User: Take a cupin domain-containing protein from Eubacteriales and the face of it that an antibody covers: a patch of strands and loops, largely greasy but edged with charge. These are the chains, each numbered sequentially from its first residue.
Target: MEKVYRFNQSEKKLVEKILDDDVAMINHMILNQEDALPEHDSNSNVYLIVVRGAISAQLGDNPAKRYEEGSIINIPGKIKMNISNVDSDQAEFFVVKAPSPRLYK
Starting binder, heavy chain (H:) then light chain (L:): VH: EVQLVESGAEVKKPGSSVKVSCMASGGTETIYFDSWVRQAPGQGLEWMGGIYEVFRYENYAQKFQGRVTITADASTSTVYMELSSLRSEDTAVYYCARSDIGFGKLRHPYGLDVWGQGTTVTVSS VL: QSALTQPASLSGSPGQSITISCSGSSSDVEDFDYVSWYQQHPGKAPKLIIYDVSNRQSGVSDRLSGSKSGTTASLTISGLQAEDEADYYCSSSASSSYNVFGGGTKLTVL

Structure prediction before any mutation:
Amino acid sequence: MEKVYRFNQSEKKLVEKILDDDVAMINHMILNQEDALPEHDSNSNVYLIVVRGAISAQLGDNPAKRYEEGSIINIPGKIKMNISNVDSDQAEFFVVKAPSPRLYK
Amino acid sequence: EVQLVESGAEVKKPGSSVKVSCMASGGTETIYFDSWVRQAPGQGLEWMGGIYEVFRYENYAQKFQGRVTITADASTSTVYMELSSLRSEDTAVYYCARSDIGFGKLRHPYGLDVWGQGTTVTVSS
Amino acid sequence: QSALTQPASLSGSPGQSITISCSGSSSDVEDFDYVSWYQQHPGKAPKLIIYDVSNRQSGVSDRLSGSKSGTTASLTISGLQAEDEADYYCSSSASSSYNVFGGGTKLTVL
């Protein structure tokens, strides 16, 4: 049977974990302009889904690139990530990790 | 004002494992990095590893790689440290400590702002 | 051995100034400003007093100040008081050493 998860429909900046199980992990994030997540490596295969505004992502040794609303970015595991909102009023995005980081080698 | 409360003292035999818990209260909606730091009697502080719970991203000091596992349970706001294959030199006070990373500009942790009271683990035969 | 080197002990008289050194690699100290200082009284958990080399944590006396030059960070305590008698640790959270502590300095106030 289906399980129903809900995300916060906020107009304020936010970081929340929607689900974290043996199949996947999903985070929901809203960053104000000039906000950044701390640098870390991807710990699974990532789909980053930009639903509002734009993000800047510096991945591995590549220069930072801008990804706007409607983008889905696939990031392999073990890639250094620097994700920020440089120039949008707000950037809203979901981070899907599949397989779950619990099971990723 | 975040408070960290650790589980009680443990007495363990060599070769066994210990799992210490650290429960956070009064937390805010932000990004935390939770660390475990130990201190053997009369010795200095030794960082063991830490976790960004929101990312489920753990990092361990080289010395403890393979023996330490740090996990978190967001539903109970609790972080755990499990140390296996215990020896007498693992006798120490084990602290959990938290850095409030926040949403600010790209930064490393600001330092370990909040500390638990420490959990004494004694390994003896 | 710690990657950050501190003197094992220092002493001073009330009213004096004292400086505790913390020497490390370029990546731990010089290249980035990710050095912190902790004070630990006997039987207590450590307490963060200085972060980002020179920023005092809220509630910390302005008698305590931090700085660095080259690969050496320093904690200076002016106007020594009895309550300054404690162990002091530096740490670095630079990207190459996620969190490393110095060996600690026992400060005695005579």
What holds the two together?

Reply: Mostly the heavy chain. In CDR-H2, H:Y52 and H:F55 rest against target P38, H:V54 meets target V15, and H:E53 forms a salt bridge with target K17. In CDR-H3, H:F103 fills a pocket lined by target K13, L14, V15, L31 and D35, while H:I101 also touches target P38. Structures and binding changes here are all computed by a model that scores predicted interfaces; nothing has been measured.

User: Start with the residues over target P38. What happens to binding if we go with H:Y52P + H:I101E?

Reply: It gets much weaker, by prediction. Both original side chains lie against target P38, one aromatic and one aliphatic. The model finds no reliable placement for the variant, so its new contacts can't be read. A likely factor is that glutamate puts a charge against a greasy proline, but the pair can't be separated. The starting design stays the best so far.

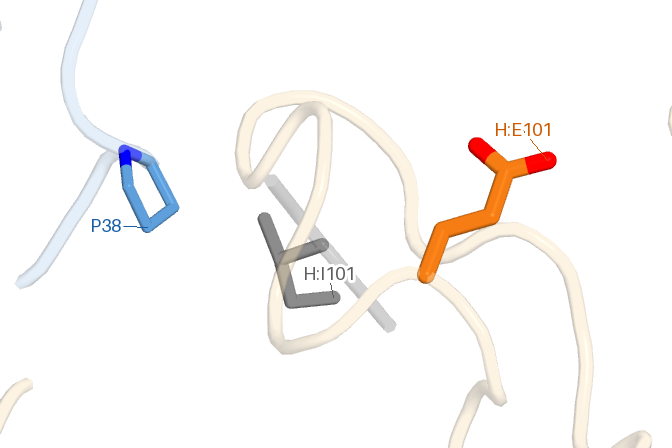
H:I101E laid onto the earlier design's pose, with target P38; the old side chain is gray, the new one orange and the target blue. These views use one predicted model apiece and draw its polar contacts as dashes; some don't hold up in repeat predictions, and the text doesn't count them.

User: Now CDR-H3. Is H:F103S + H:K105R a gain-of-affinity variant?

Reply: No, the model predicts a large loss of affinity. H:F103 fills its pocket and shares a backbone hydrogen bond with target A36; H:K105 pairs with target E34. Again the docking is too uncertain to show what replaces those contacts. Arginine keeps the positive charge, whereas serine is small and polar, probably a poor filler for a greasy pocket. That is an inference, since the two changed together. The starting design still leads.

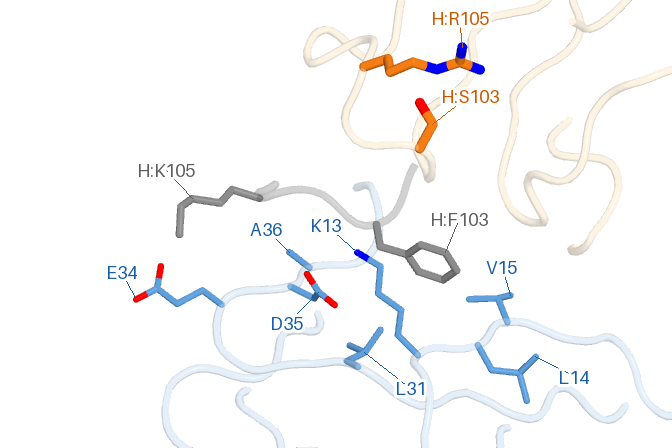
H:F103S and H:K105R laid onto the earlier design's pose, with target K13, L14, V15, L31, E34, D35 and A36.

User: Is binding to the target enhanced by the H:R56Q + H:F103A variant?

Reply: No, it is predicted to be greatly diminished. H:R56, in CDR-H2, forms a salt bridge with target D20 but also sits near the like charges of target K17 and R102. Glutamine removes both the attraction and the repulsion, so its net effect is unclear. Alanine leaves little of the phenylalanine's bulk, which may matter more. No dependable pose emerges to settle it, and the starting design is kept.

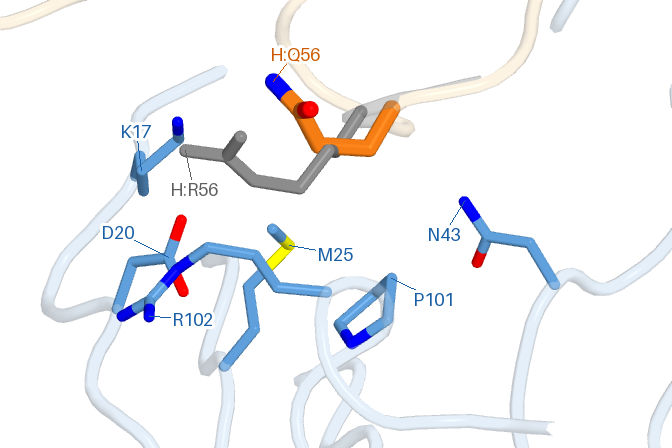
H:R56Q beside target K17, D20, M25, N43, P101 and R102.

User: Would the H:R56S + H:G104N variant bind the target less well than the best design so far?

Reply: No, it is expected to bind better. H:S56 hydrogen-bonds to target K17 and D20, keeps the backbone hydrogen bond to target N43, and still touches target P101. Losing a positive charge beside target K17 and R102 probably helps. H:N104, in CDR-H3, grazes target A36 just as the glycine did, and H:Y57 now reaches target N43. The substitutions weren't tested apart. Both carry forward in the new best design.

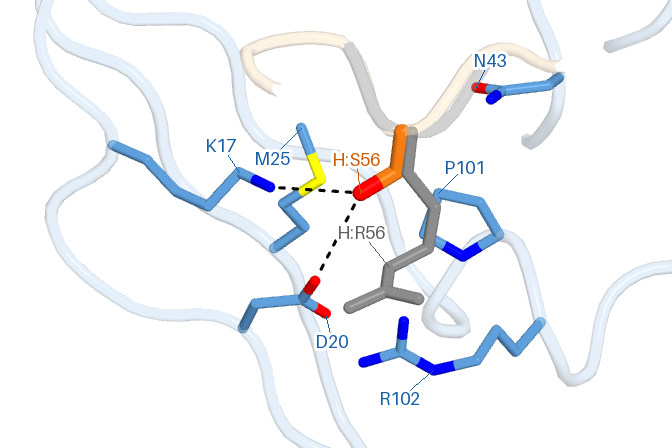
H:R56S beside target K17, D20, M25, N43, P101 and R102.

User: What happens to binding if we go with H:Y52F + L:S95R?

Reply: It improves, according to the model. H:F52 keeps the contact with target P38, without tyrosine's hydroxyl. In CDR-L3, neither the old serine nor the new arginine at L:95 holds a steady contact with the target. The one listed gain is H:V54 touching target E16. These small shifts don't really explain the improvement. Both substitutions are carried forward.

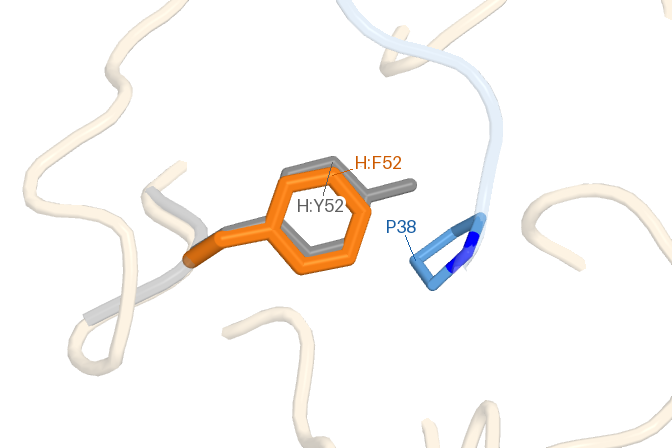
H:Y52F against target P38.

User: Is H:V54I + H:H108R a gain-of-affinity variant?

Reply: Yes, predicted affinity improves. H:I54 keeps everything the valine had: contact with target V15 and E16, and a backbone hydrogen bond to target N27. H:H108, in CDR-H3, had no steady partner, while H:R108 forms a salt bridge with target E39, a plausible source of the gain through opposite charges. H:N104 also gains a hydrogen bond to target K13, though H:F103 loses target D35 and H:K105 loses target A36. Both substitutions join the best design.

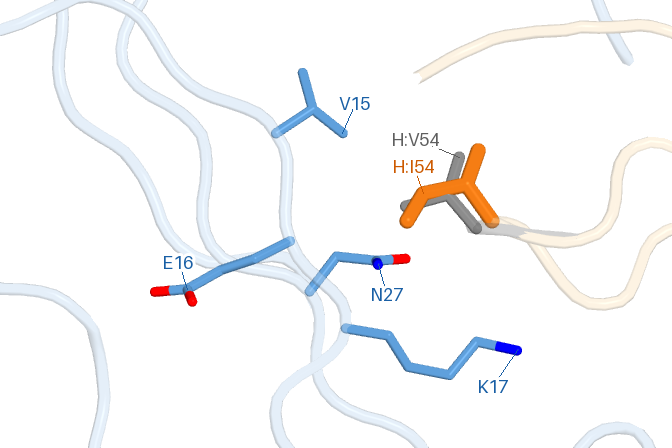
H:V54I beside target V15, E16, K17 and N27.

User: Is binding to the target enhanced by the H:E53W + H:L106V variant?

Reply: No, it is predicted to be diminished. H:E53 holds target K17 through its charge and a backbone hydrogen bond; H:W53 keeps only the backbone bond. Neutral tryptophan can't replace the salt bridge, which probably contributes to the loss. H:V106 gives up a marginal touch on target A36, and H:I54 loses target V15, so the blame isn't settled. The best design so far is unchanged.

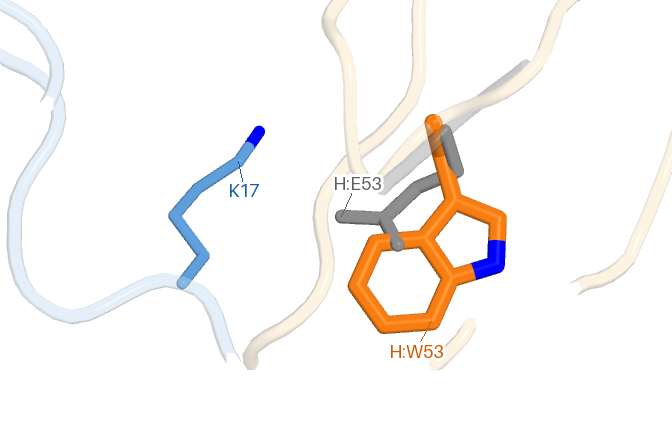
H:E53W beside target K17.

User: Would the H:F55K + H:L106K variant bind the target less well than the best design so far?

Reply: Yes, far less well, by prediction. H:F55, in CDR-H2, covers target P38 and H40, and its backbone hydrogen-bonds to target K97. H:L106 only grazes target A36. The model gives no trustworthy pose for the variant. Lysine at H:55 trades an aromatic ring for a positive charge near target K97, which probably hurts, though H:L106K changed too. Neither is kept.

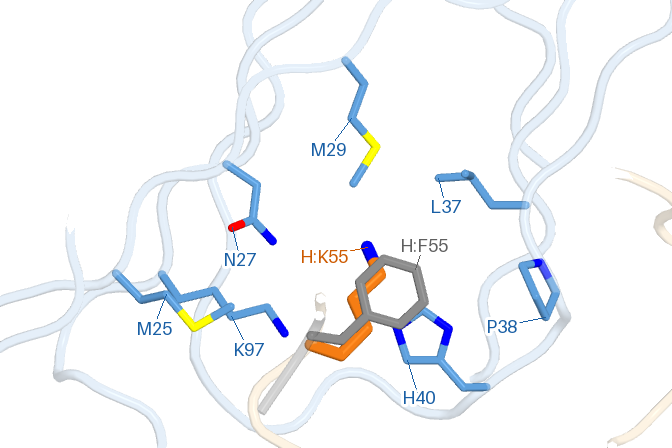
H:F55K beside target M25, N27, M29, L37, P38, H40 and K97.

User: What happens to binding if we go with H:I54V + H:Y57L?

Reply: It is predicted to get weaker. H:V54 keeps target V15 and the backbone bond to target N27 but loses target E16. H:L57 still meets target H40 and N43 but loses target D41, which H:Y57 had reached. Smaller side chains covering less surface would fit that result. H:N104 also loses its hydrogen bond to target K13, so several small losses coincide. The best design so far keeps isoleucine and tyrosine.

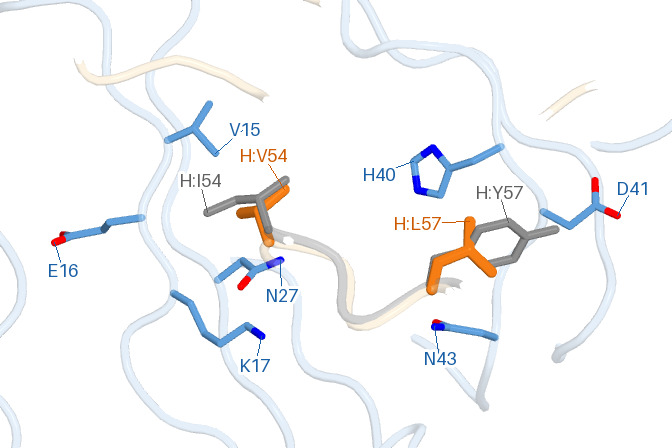
H:I54V and H:Y57L beside target V15, E16, K17, N27, H40, D41 and N43.

User: Is H:F55M + H:F103L a gain-of-affinity variant?

Reply: No, it is predicted to reduce affinity. H:M55 keeps the phenylalanine's listed contacts: target P38, H40 and the backbone bond to K97. H:L103 loses target L14 but gains D35, and retains target K13, V15, L31 and the backbone bond to A36. Elsewhere, H:N104 loses target K13 and L:S96 loses target E39. Methionine's lack of an aromatic ring may matter, but the contacts don't decide between the two substitutions. Neither is carried forward.

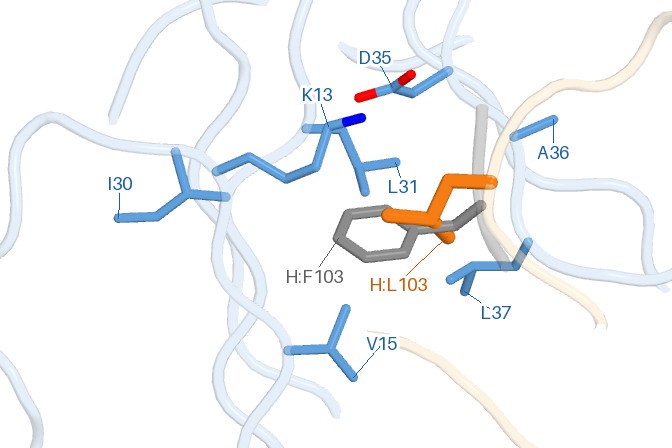
H:F103L beside target K13, V15, I30, L31, D35, A36 and L37.

User: On the light chain, is binding to the target enhanced by the L:F32L + L:S96P variant?

Reply: Yes, it is predicted to be enhanced. In CDR-L3, L:S96 touches only target E39, while L:P96 touches target P38 as well. Nearby L:R95, already present, now forms salt bridges with target E39 and D41, a likely help given the opposite charges. L:32, in CDR-L1, has no steady target contact either way. H:N104 loses its bond to target K13. Both substitutions enter the best design.

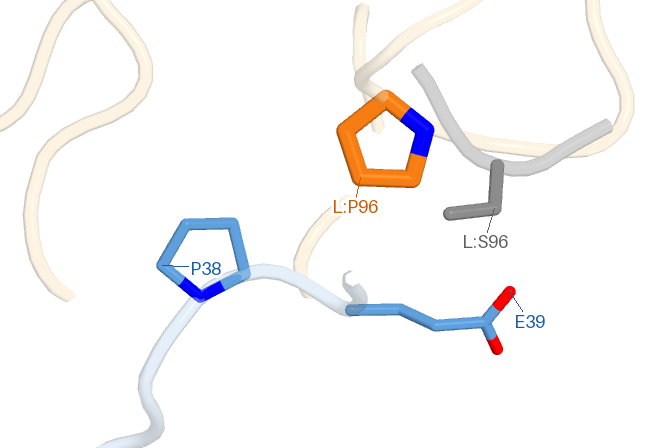
L:S96P beside target P38 and E39, with the old binder laid onto the new pose.

User: Would the H:I54L + L:R95Y variant bind the target less well than the best design so far?

Reply: Yes, less well, by prediction. H:L54 keeps target V15, E16 and the backbone bond to N27 but loses target K17. L:Y95 gains plenty: it touches target E39, H40 and K80 and hydrogen-bonds to D41. Yet it is neutral, so both salt bridges go, and L:P96 loses target P38 and E39. Losing the charge pairing is a reasonable suspect, though not an isolated one. Isoleucine and arginine stay.

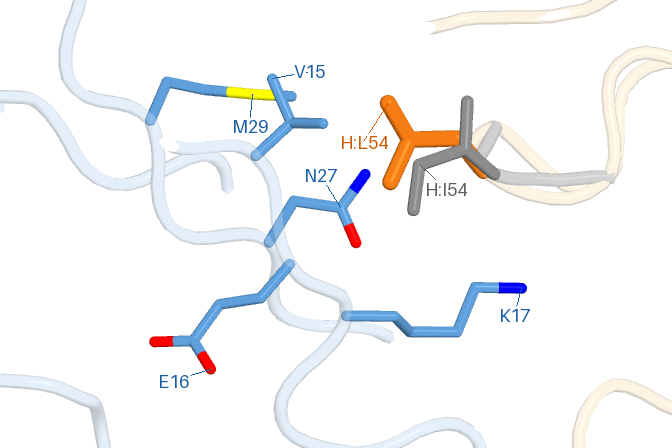
H:I54L beside target V15, E16, K17, N27 and M29.

User: What happens to binding if we go with H:I54M + H:F103E?

Reply: Nothing much; it is predicted to stay roughly unchanged. H:M54 keeps all of isoleucine's contacts. H:E103 loses target L14 and D35 but still touches target K13, V15 and L31, and adds a salt bridge with K13 and a backbone hydrogen bond to A36. That new charge pairing may offset the lost greasy contact. With no clear gain, the best design so far stays as it was.

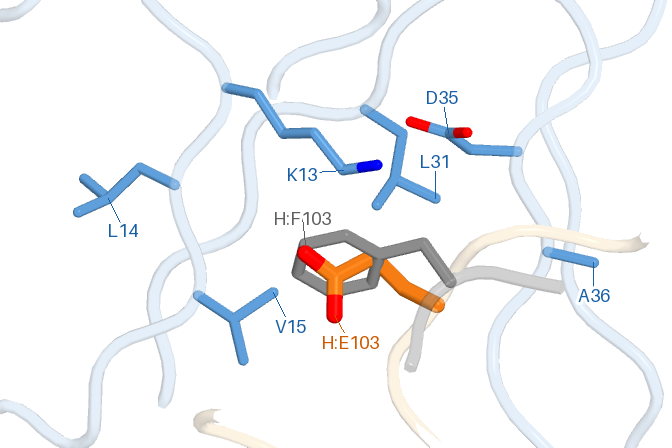
H:F103E beside target K13, L14, V15, L31, D35 and A36.

User: Is H:F55H + H:F103L a gain-of-affinity variant?

Reply: No, the model predicts a large drop in affinity. H:H55 holds on to target H40 and the backbone bonds to N43 and K97, but loses target M29 and P38. H:L103 meets target V15, L31, D35 and L37, with a backbone bond to A36. Histidine is more polar than phenylalanine and probably suits the greasy patch around P38 less well. Neither substitution is kept.

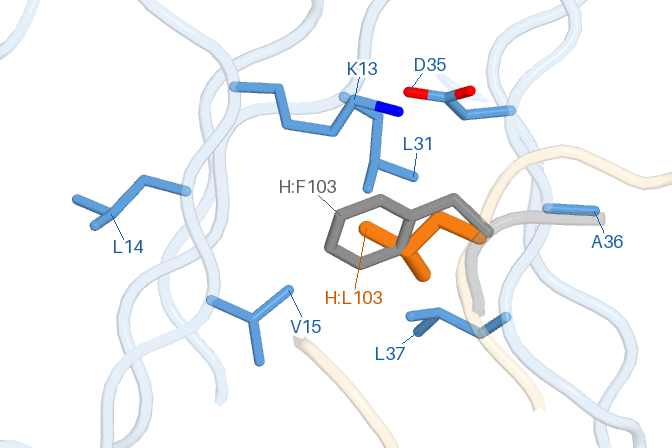
H:F103L beside target K13, L14, V15, L31, D35, A36 and L37.

User: Is binding to the target enhanced by the H:F103L + L:N99F variant?

Reply: Yes, predicted binding is enhanced. H:L103 makes the same contacts as in the previous variant, but H:F55 is intact here and gains target L37. L:99, in CDR-L3, has no steady target contact before or after. Leucine may suit this greasy pocket when H:F55 remains, though L:N99F could also contribute. Both substitutions are carried forward.

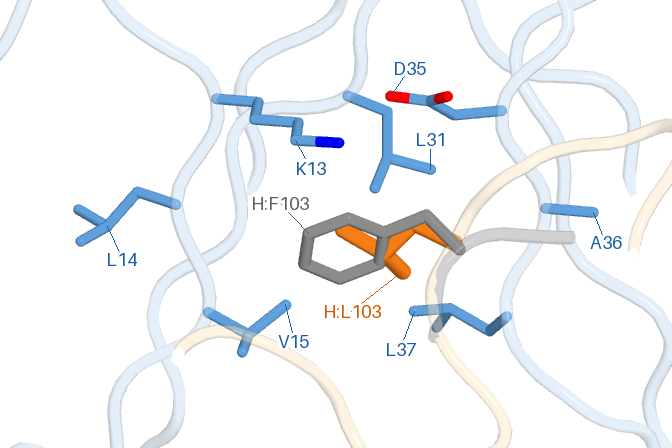
H:F103L beside target K13, L14, V15, L31, D35, A36 and L37.

User: Which design comes out best overall?

Reply: This last one, predicted to bind far better than the starting design.
Final binder, heavy chain then light chain: VH: EVQLVESGAEVKKPGSSVKVSCMASGGTETIYFDSWVRQAPGQGLEWMGGIFEIFSYENYAQKFQGRVTITADASTSTVYMELSSLRSEDTAVYYCARSDIGLNKLRRPYGLDVWGQGTTVTVSS VL: QSALTQPASLSGSPGQSITISCSGSSSDVEDLDYVSWYQQHPGKAPKLIIYDVSNRQSGVSDRLSGSKSGTTASLTISGLQAEDEADYYCSSSARPSYFVFGGGTKLTVL

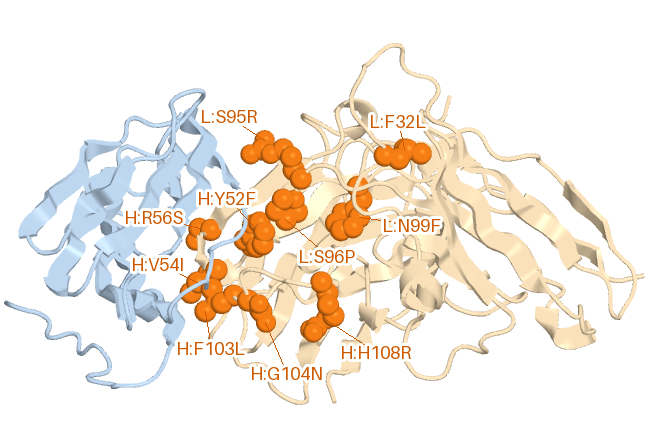
The whole final complex, with the target pale blue, the binder pale orange and the side chains that differ from the start as orange spheres.

User: So what does this target want from a binder?

Reply: The predictions favor a greasy cover over target P38, built from H:I31, H:F52, H:F55, H:I101 and L:P96. H:55 looks best left as phenylalanine: lysine, methionine and histidine all came with losses, though always alongside another change. H:54 wants a greasy side chain touching target V15 and E16; isoleucine serves well, and methionine was tolerated. At H:103, the pocket favors bulk. Leucine did well only with H:F55 in place, glutamate roughly held even, and the variants with serine or alanine fared badly.

Around that core, charge should be matched: a negative H:53 for target K17, and a positive L:95 for target E39 and D41. At H:56, small, polar serine seems to suit the mixed charges of target K17 and D20. What to avoid is a charge against target P38, extra positive charge near target K17, R102 or K97, and shrinking the side chain at H:103. Most of these lessons come from paired substitutions, so they are leads to test singly.